# A minibinder against a Bacteroidota pseudouridylate synthase

The surface the binder covers is built from several loops, one face of a helix and a short strand, with nonpolar side chains lying beside exposed backbone. It belongs to a Bacteroidota pseudouridylate synthase, possibly a single domain of the enzyme.

Target sequence: MSMDFERLDIKRLIPQQEPFVMVGILHFCDEATTRTSFTIEGDNIFVDNGVFMQAGILENVAQTCAVRQGFLTINQPVRLGFIGAINDFCFSGYLPQVGDTIHTEIDVTAEIGNIIMMEAKVECRQNAIAWGKMKVALME

Starting binder, 67 residues in three helices: SEEEEEILELVGILNQEIFATKDVKKAIKAAKEILEVLKEFKDLFDDELIEYYEDVLKDIEKYAKRR

Computed backbone of the complex, before any changes:
């Protein structure tokens, strides 16, 4: 089936609600890979002095996983997920500015029980700004 | 273990109270509670996760003051 991911209302795929939504547009999703983008607005909860802080970047990665779960299980009840582990995450030192768009890719490396293990990479202005491993735990 | 599973479930419930709410004051309360749980059971959770929630609380508190 041909998919136009960008027409999906991403907020319908995830349990997070404003002002805590940290993901904007779904660009691609299959079982292995999910790609999203997110434009930084000045009133964003994680913006401080015009820049999007590291916790916001980590939550964007986690919510990209939430989008994957919502998309792959669109006909099932939403399972809530949360960060269970952050492993070897590195930050370049560049924080996105208001008006920037970040691009996030997650790649699922294993699903064991209720744990999704993934690698993540976040880019801004075509440069990697954050990368590492994350485990997301799904609730029953 | 069963105890570890229950602790992880509690963290998940508290995380939902941070991010799936529209109420910033309730989110701050939940963030404080999740940090208490993570620090009490520190052997189960990595330092990066604790730091993440410390930063989340700090950022939400700053946001609340701006409003």

All structures and outcomes here come from computation, with nothing measured at the bench. Each variant is compared with the current lead, initially the starting binder. Residues belong to the binder unless marked as the target's.

## The first loop and the third helix

The first variant has tryptophan in place of both Lys22 and Glu48, and valine in place of Asp59. It is predicted to bind worse. Trp22 reaches target Pro19 and Phe20, Trp48 adds target Phe91, and Val59 adds target Ile45. However, Ala27 leaves target Phe20 and Tyr52 leaves target Ile86, so the added bulk may displace existing packing.

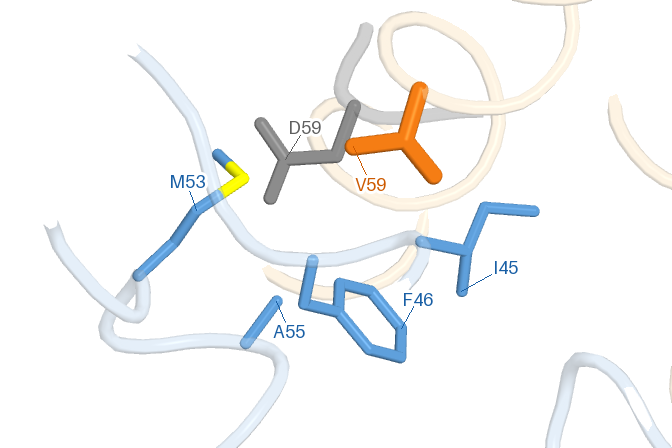
Valine in place of Asp59 near target Ile45, Phe46 and Met53, with the old side chain gray, the new one orange and target residues blue. Only one of the repeated predictions is pictured each time, with dashes for its possible hydrogen bonds; only those that persist from model to model count as bonds in the text.

With arginine in place of Glu9, phenylalanine in place of Val11, valine in place of Ala20 and tyrosine in place of Lys62, predicted affinity falls sharply. Val20 keeps the backbone hydrogen bond to target Gln17 and adds target Pro15, while Phe11 stays on target Phe82. Tyr62 cannot form lysine's salt bridge with target Asp48, a plausible part of the cost.

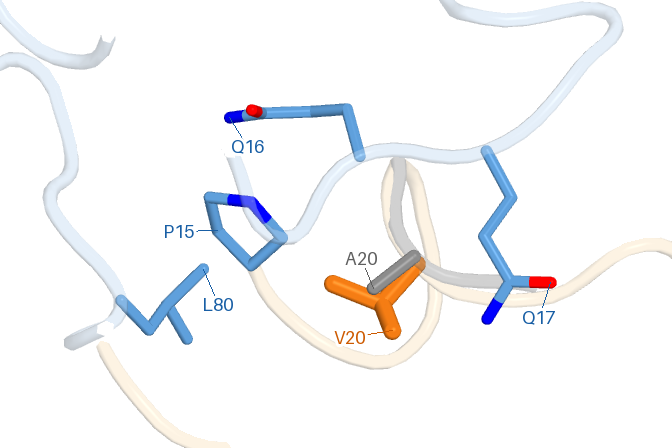
Valine in place of Ala20, beside target Pro15, Gln16, Gln17 and Leu80.

Next come tyrosine in place of Ala20, phenylalanine in place of Tyr52 and threonine in place of Ile60. This variant is predicted to bind better and becomes the current lead. Tyr20 exchanges alanine's backbone hydrogen bond for broad packing against target Pro15, Gln16 and Leu80. Phe52 loses the hydrogen bond to target Glu59 but stays among target Ala55, Leu58, Ile83 and Ile86, nonpolar neighbors suited to a plain ring. Thr60 keeps target Ile45 and releases target Phe20. No mutation can be credited alone.

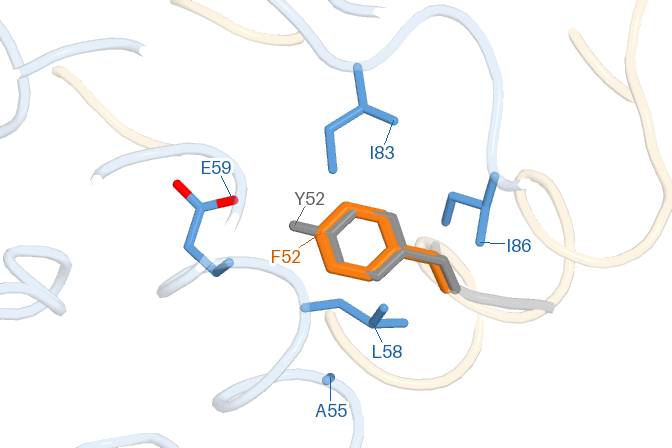
Phenylalanine in place of Tyr52, among target Ala55, Leu58, Glu59, Ile83 and Ile86.

## Phe19 and the second loop

A variant with lysine in place of Gln16, tyrosine in place of Phe19 and valine in place of Thr60 underperforms in silico. Tyr19 gains a hydrogen bond to target Glu59 but loses the backbone pairing with target Gln17, and Tyr20 slips off target Gln16 and Leu80. Accommodating the hydroxyl may shift the adjoining loop.

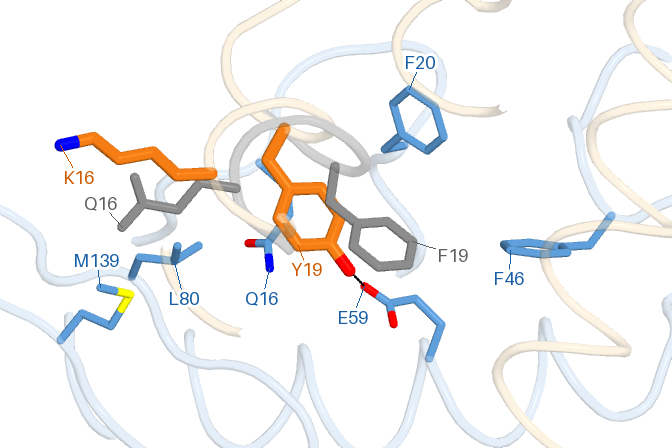
Tyrosine in place of Phe19 and lysine in place of Gln16, with target Gln16, Phe20, Glu59 and Leu80.

Tryptophan in place of both Lys22 and Asp46, with valine in place of Thr60, is predicted to be very harmful. Lys22 gives up its packing on target Gln17, Asp46 its hydrogen bond to the backbone of target Ile86, and both new rings merely graze the surface. Phe19 also loses its backbone pairing. Exposed backbone probably suits a small polar partner better than a bulky ring.

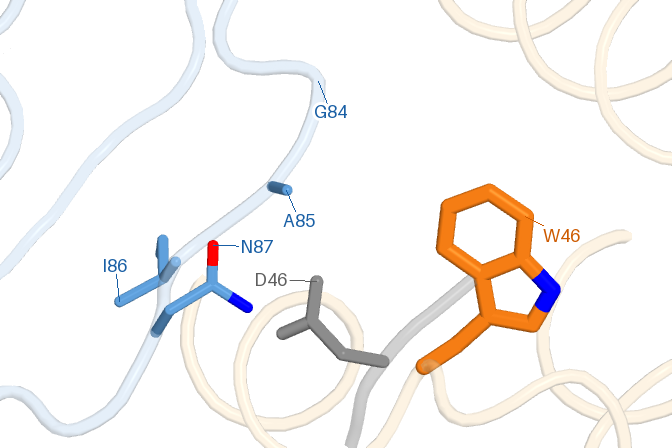
Tryptophan in place of Asp46, beside target Gly84, Ala85, Ile86 and Asn87.

Predicted affinity also falls steeply with alanine in place of Ile13, asparagine in place of Asp46, valine in place of Glu48 and leucine in place of Val56. Asn46 preserves the backbone hydrogen bond, and Leu56 remains on target Phe46. Valine cannot reproduce Glu48's hydrogen bond to the backbone of target Asp88, and Leu49 and Phe52 both leave target Ile86. These losses only partly explain so large a drop.

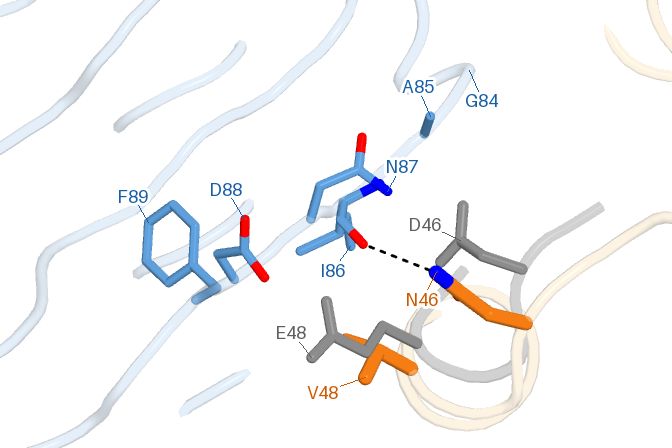
Valine in place of Glu48 and asparagine in place of Asp46, along target Gly84 through Phe89.

Isoleucine in place of Glu9, arginine in place of Glu48 and serine in place of Thr60 are together predicted to be harmless, with no clear gain, so the current lead stays. Arg48 still packs on target Ile86 and hydrogen bonds to the backbone of target Ile86 and Phe89 instead of target Asp88. Ser60 scarcely reaches target Ile45. The tolerated charge reversal suggests that position 48 need not be acidic.

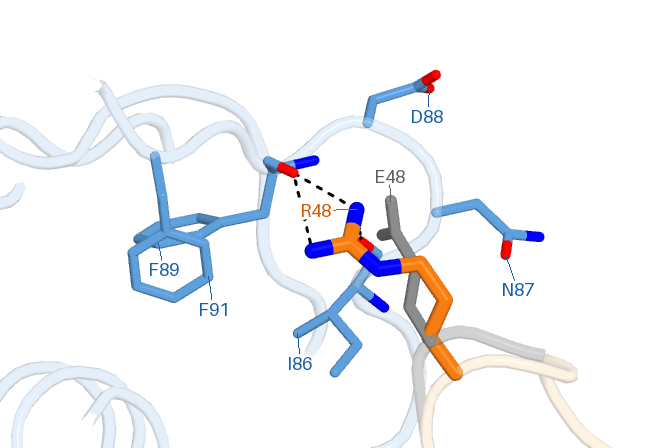
Arginine in place of Glu48, near target Ile86, Asp88 and Phe89.

## Around the end of the first helix

The variant carrying methionine in place of Tyr20 and phenylalanine in place of both Leu49 and Tyr63 is far inferior by the score. Met20 loses target Gln16, Phe49 trades target Ile86 for target Gly84, and Phe63 loses target Pro19. Asp46's backbone hydrogen bond also disappears, so the damage may be spread across the interface.

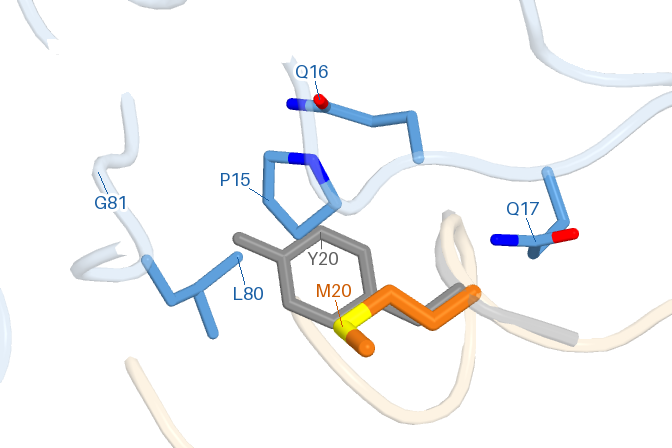
Methionine in place of Tyr20, with target Pro15, Gln16 and Leu80.

With aspartate in place of Glu9, isoleucine in place of Phe19 and methionine in place of Leu49, the design is predicted to bind much worse. No reliable binding arrangement emerges, so new contacts cannot be read. Branched isoleucine may be a poor substitute for the flat ring against target Phe20 and Glu59.

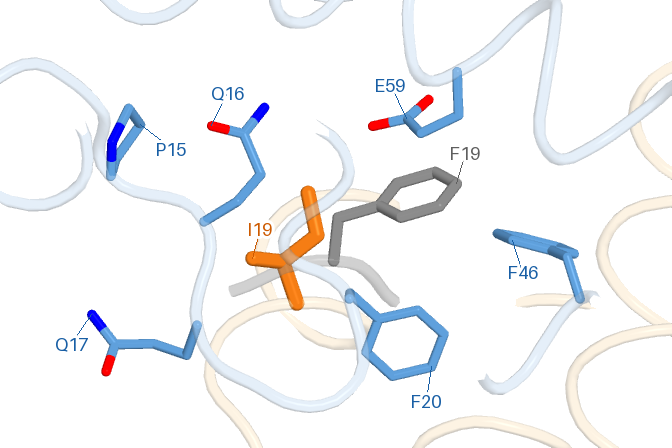
Isoleucine in place of Phe19, laid onto the current lead's pose near target Gln17, Phe20 and Glu59.

Another variant has phenylalanine in place of Asn15, valine in place of Phe19, histidine in place of Val56 and glutamine in place of Tyr63. It underperforms badly in silico. Phe15 adds target Leu80, while His56 and Gln63 keep their predecessors' partners. Val19, however, abandons target Gln17, Phe20 and Glu59 for target Gln16 and Leu80, which Tyr20 vacates. Losing the ring may unseat this region.

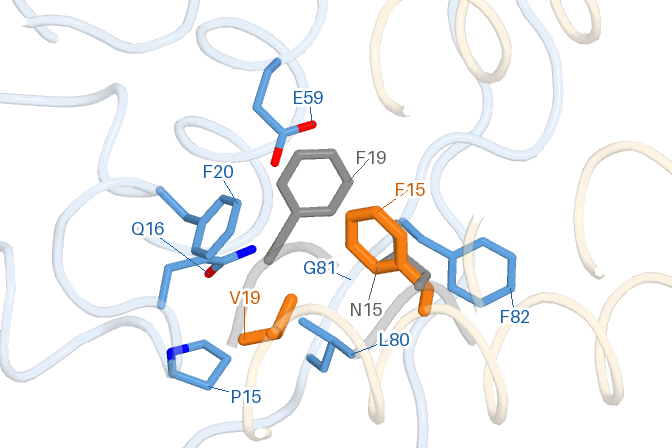
Valine in place of Phe19 and phenylalanine in place of Asn15, with target Gln16, Phe20, Leu80 and Phe82.

Phenylalanine in place of Gln16, tyrosine in place of Thr21, valine in place of Leu49 and isoleucine in place of Tyr63 are predicted to be strongly harmful as a set. The modelled complex is too uncertain to show why. In the current lead, Thr21 is peripheral, while the other replaced residues pack on target Leu80, Ile83, Ile86, Pro19 and Ile45.

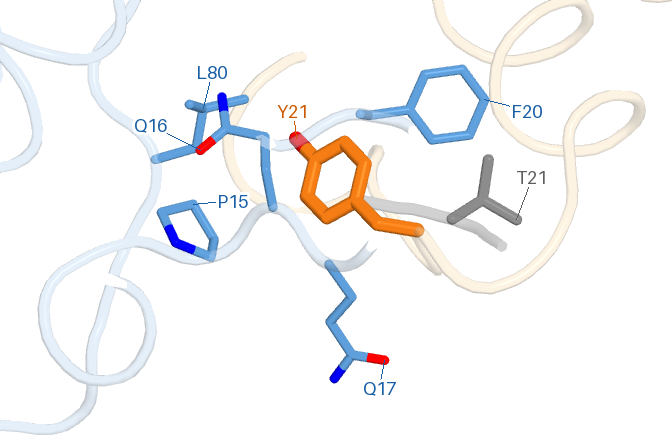
Tyrosine in place of Thr21, near target Pro15, Gln16, Gln17 and Phe20.

For leucine in place of both Glu9 and Gln16, threonine in place of Phe19 and arginine in place of Tyr20, predicted affinity falls a long way. Thr19 leaves target Phe20 and Glu59 for Tyr20's former patch, and Arg20 makes only a backbone hydrogen bond to target Gln17. That bond probably cannot repay the lost aromatic packing.

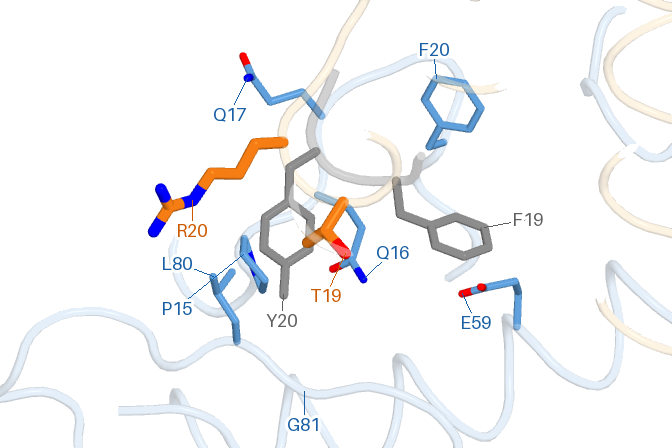
Threonine in place of Phe19 and arginine in place of Tyr20, with target Pro15, Gln17, Phe20 and Leu80.

## Along the third helix

Tryptophan in place of both Asp46 and Asp59, with phenylalanine in place of Arg66, gives a variant that is inferior by the score. Trp59 extends from target Phe46 to target Asp48 and Met53. But Trp46 loses the hydrogen bond to target Ile86, and Phe66 loses arginine's bonds to the backbone of target Asn44 and Val47. These losses could mask any benefit at position 59.

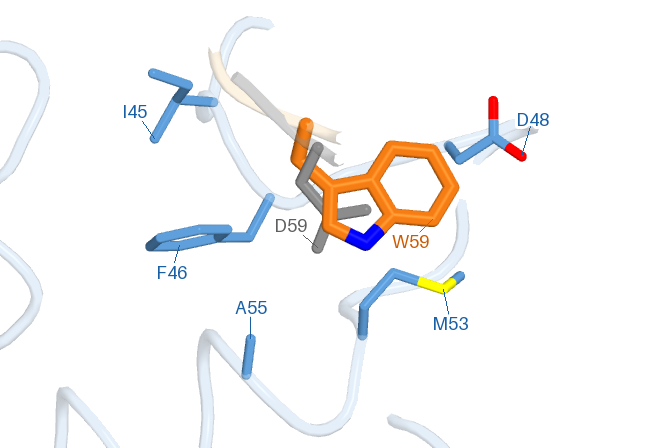
Tryptophan in place of Asp59, beside target Phe46, Asp48 and Met53.

A design with glutamate in place of Tyr20, leucine in place of Phe52 and glycine in place of both Ala27 and Tyr63 is predicted to bind far worse. It finds no dependable pose. Removing three interface rings while putting flexible glycines into helices could weaken both packing and fold.

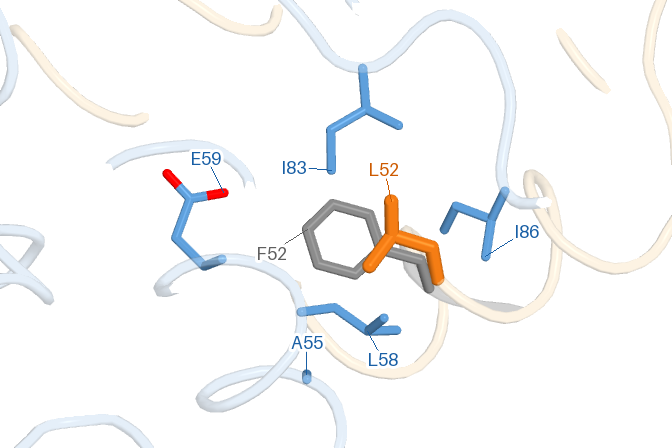
Leucine in place of Phe52, laid onto the current lead's pose among target Ala55, Leu58, Ile83 and Ile86.

Alanine in place of both Gly12 and Glu48, with leucine in place of Phe52, underperforms in silico. Ala12 gains packing on target Phe82 and Met139, while Ala48 loses the hydrogen bond to target Asp88. Leu52 no longer reaches target Glu59 or Ile83, suggesting that it underfills the space the ring occupies.

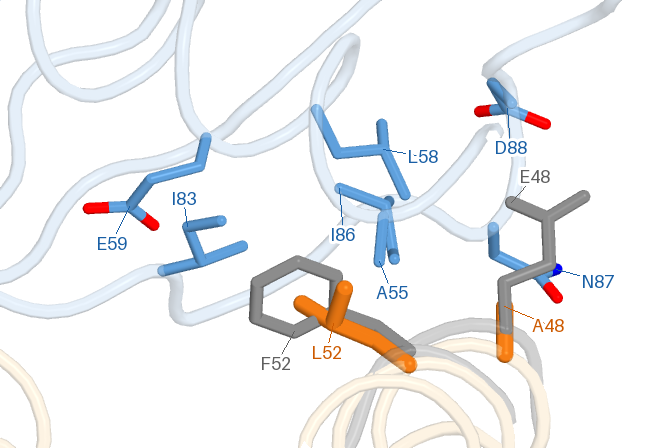
Leucine in place of Phe52 and alanine in place of Glu48, with target Leu58, Glu59, Ile83, Ile86 and Asp88.

Predicted affinity rises with alanine in place of Gln16, glutamine in place of Thr21, glycine in place of Ala31 and leucine in place of Asp59, and these mutations are carried forward. Leu59 covers target Phe46, Asp48 and Met53, plausibly helping by removing a negative charge from a largely nonpolar patch beside an aspartate. Ala16 and Gln21 only brush the target, and Gly31 has no stable contact. Asn15 and Asp46 gain hydrogen bonds to the backbone of target Gly81 and Asn87, respectively, although Leu49 and Phe52 leave target Ile86. No mutation's share is isolated.

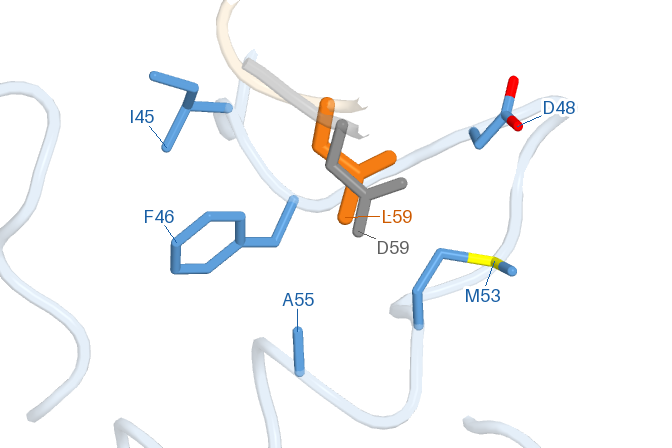
Leucine in place of Asp59, near target Ile45, Phe46, Asp48 and Met53.

## The whole interface

That variant is the best overall. It is predicted to bind better than the starting binder, and its interface is modelled with confidence.

Final binder: SEEEEEILELVGILNAEIFYQKDVKKAIKAGKEILEVLKEFKDLFDDELIEFYEDVLKLTEKYAKRR

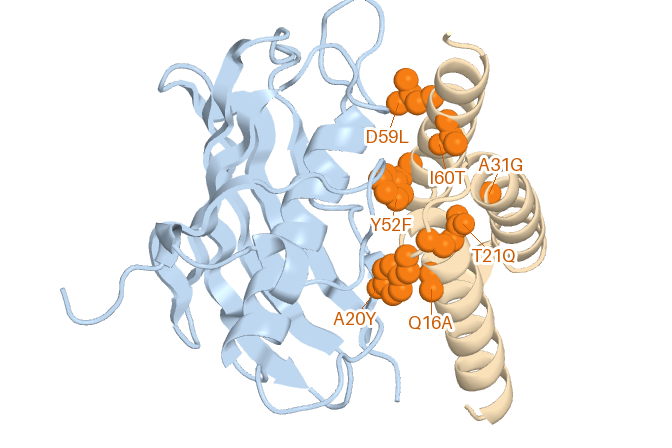
The final complex, with the target pale blue, the binder pale orange and side chains that differ from the start as orange spheres.

Because mutations always come in groups, preferences at single positions are inferences. The predictions favor an aromatic framework: Phe19 against target Phe20 and Glu59, with its backbone paired to target Gln17; Tyr20 over target Pro15, Gln16 and Leu80; Phe52 among target Ala55, Leu58 and Ile83; and Tyr63 on target Pro19 and Ile45. Aliphatic side chains complete the packing, with Leu8 and Val11 on target Phe82, Leu49 on target Ile83, and Val56 and Leu59 on target Phe46.

Around that packing, the predictions favor polar partners: Asp46 for the backbone of target Ile86 and Asn87, a long polar side chain at position 48, Lys62 for target Asp48, and Arg66 for the backbone of target Asn44 and Val47. They argue against replacing Phe19, even with tyrosine, against giving up the rings at positions 20 and 52, and against trading hydrogen bonds or the salt bridge for bulky rings.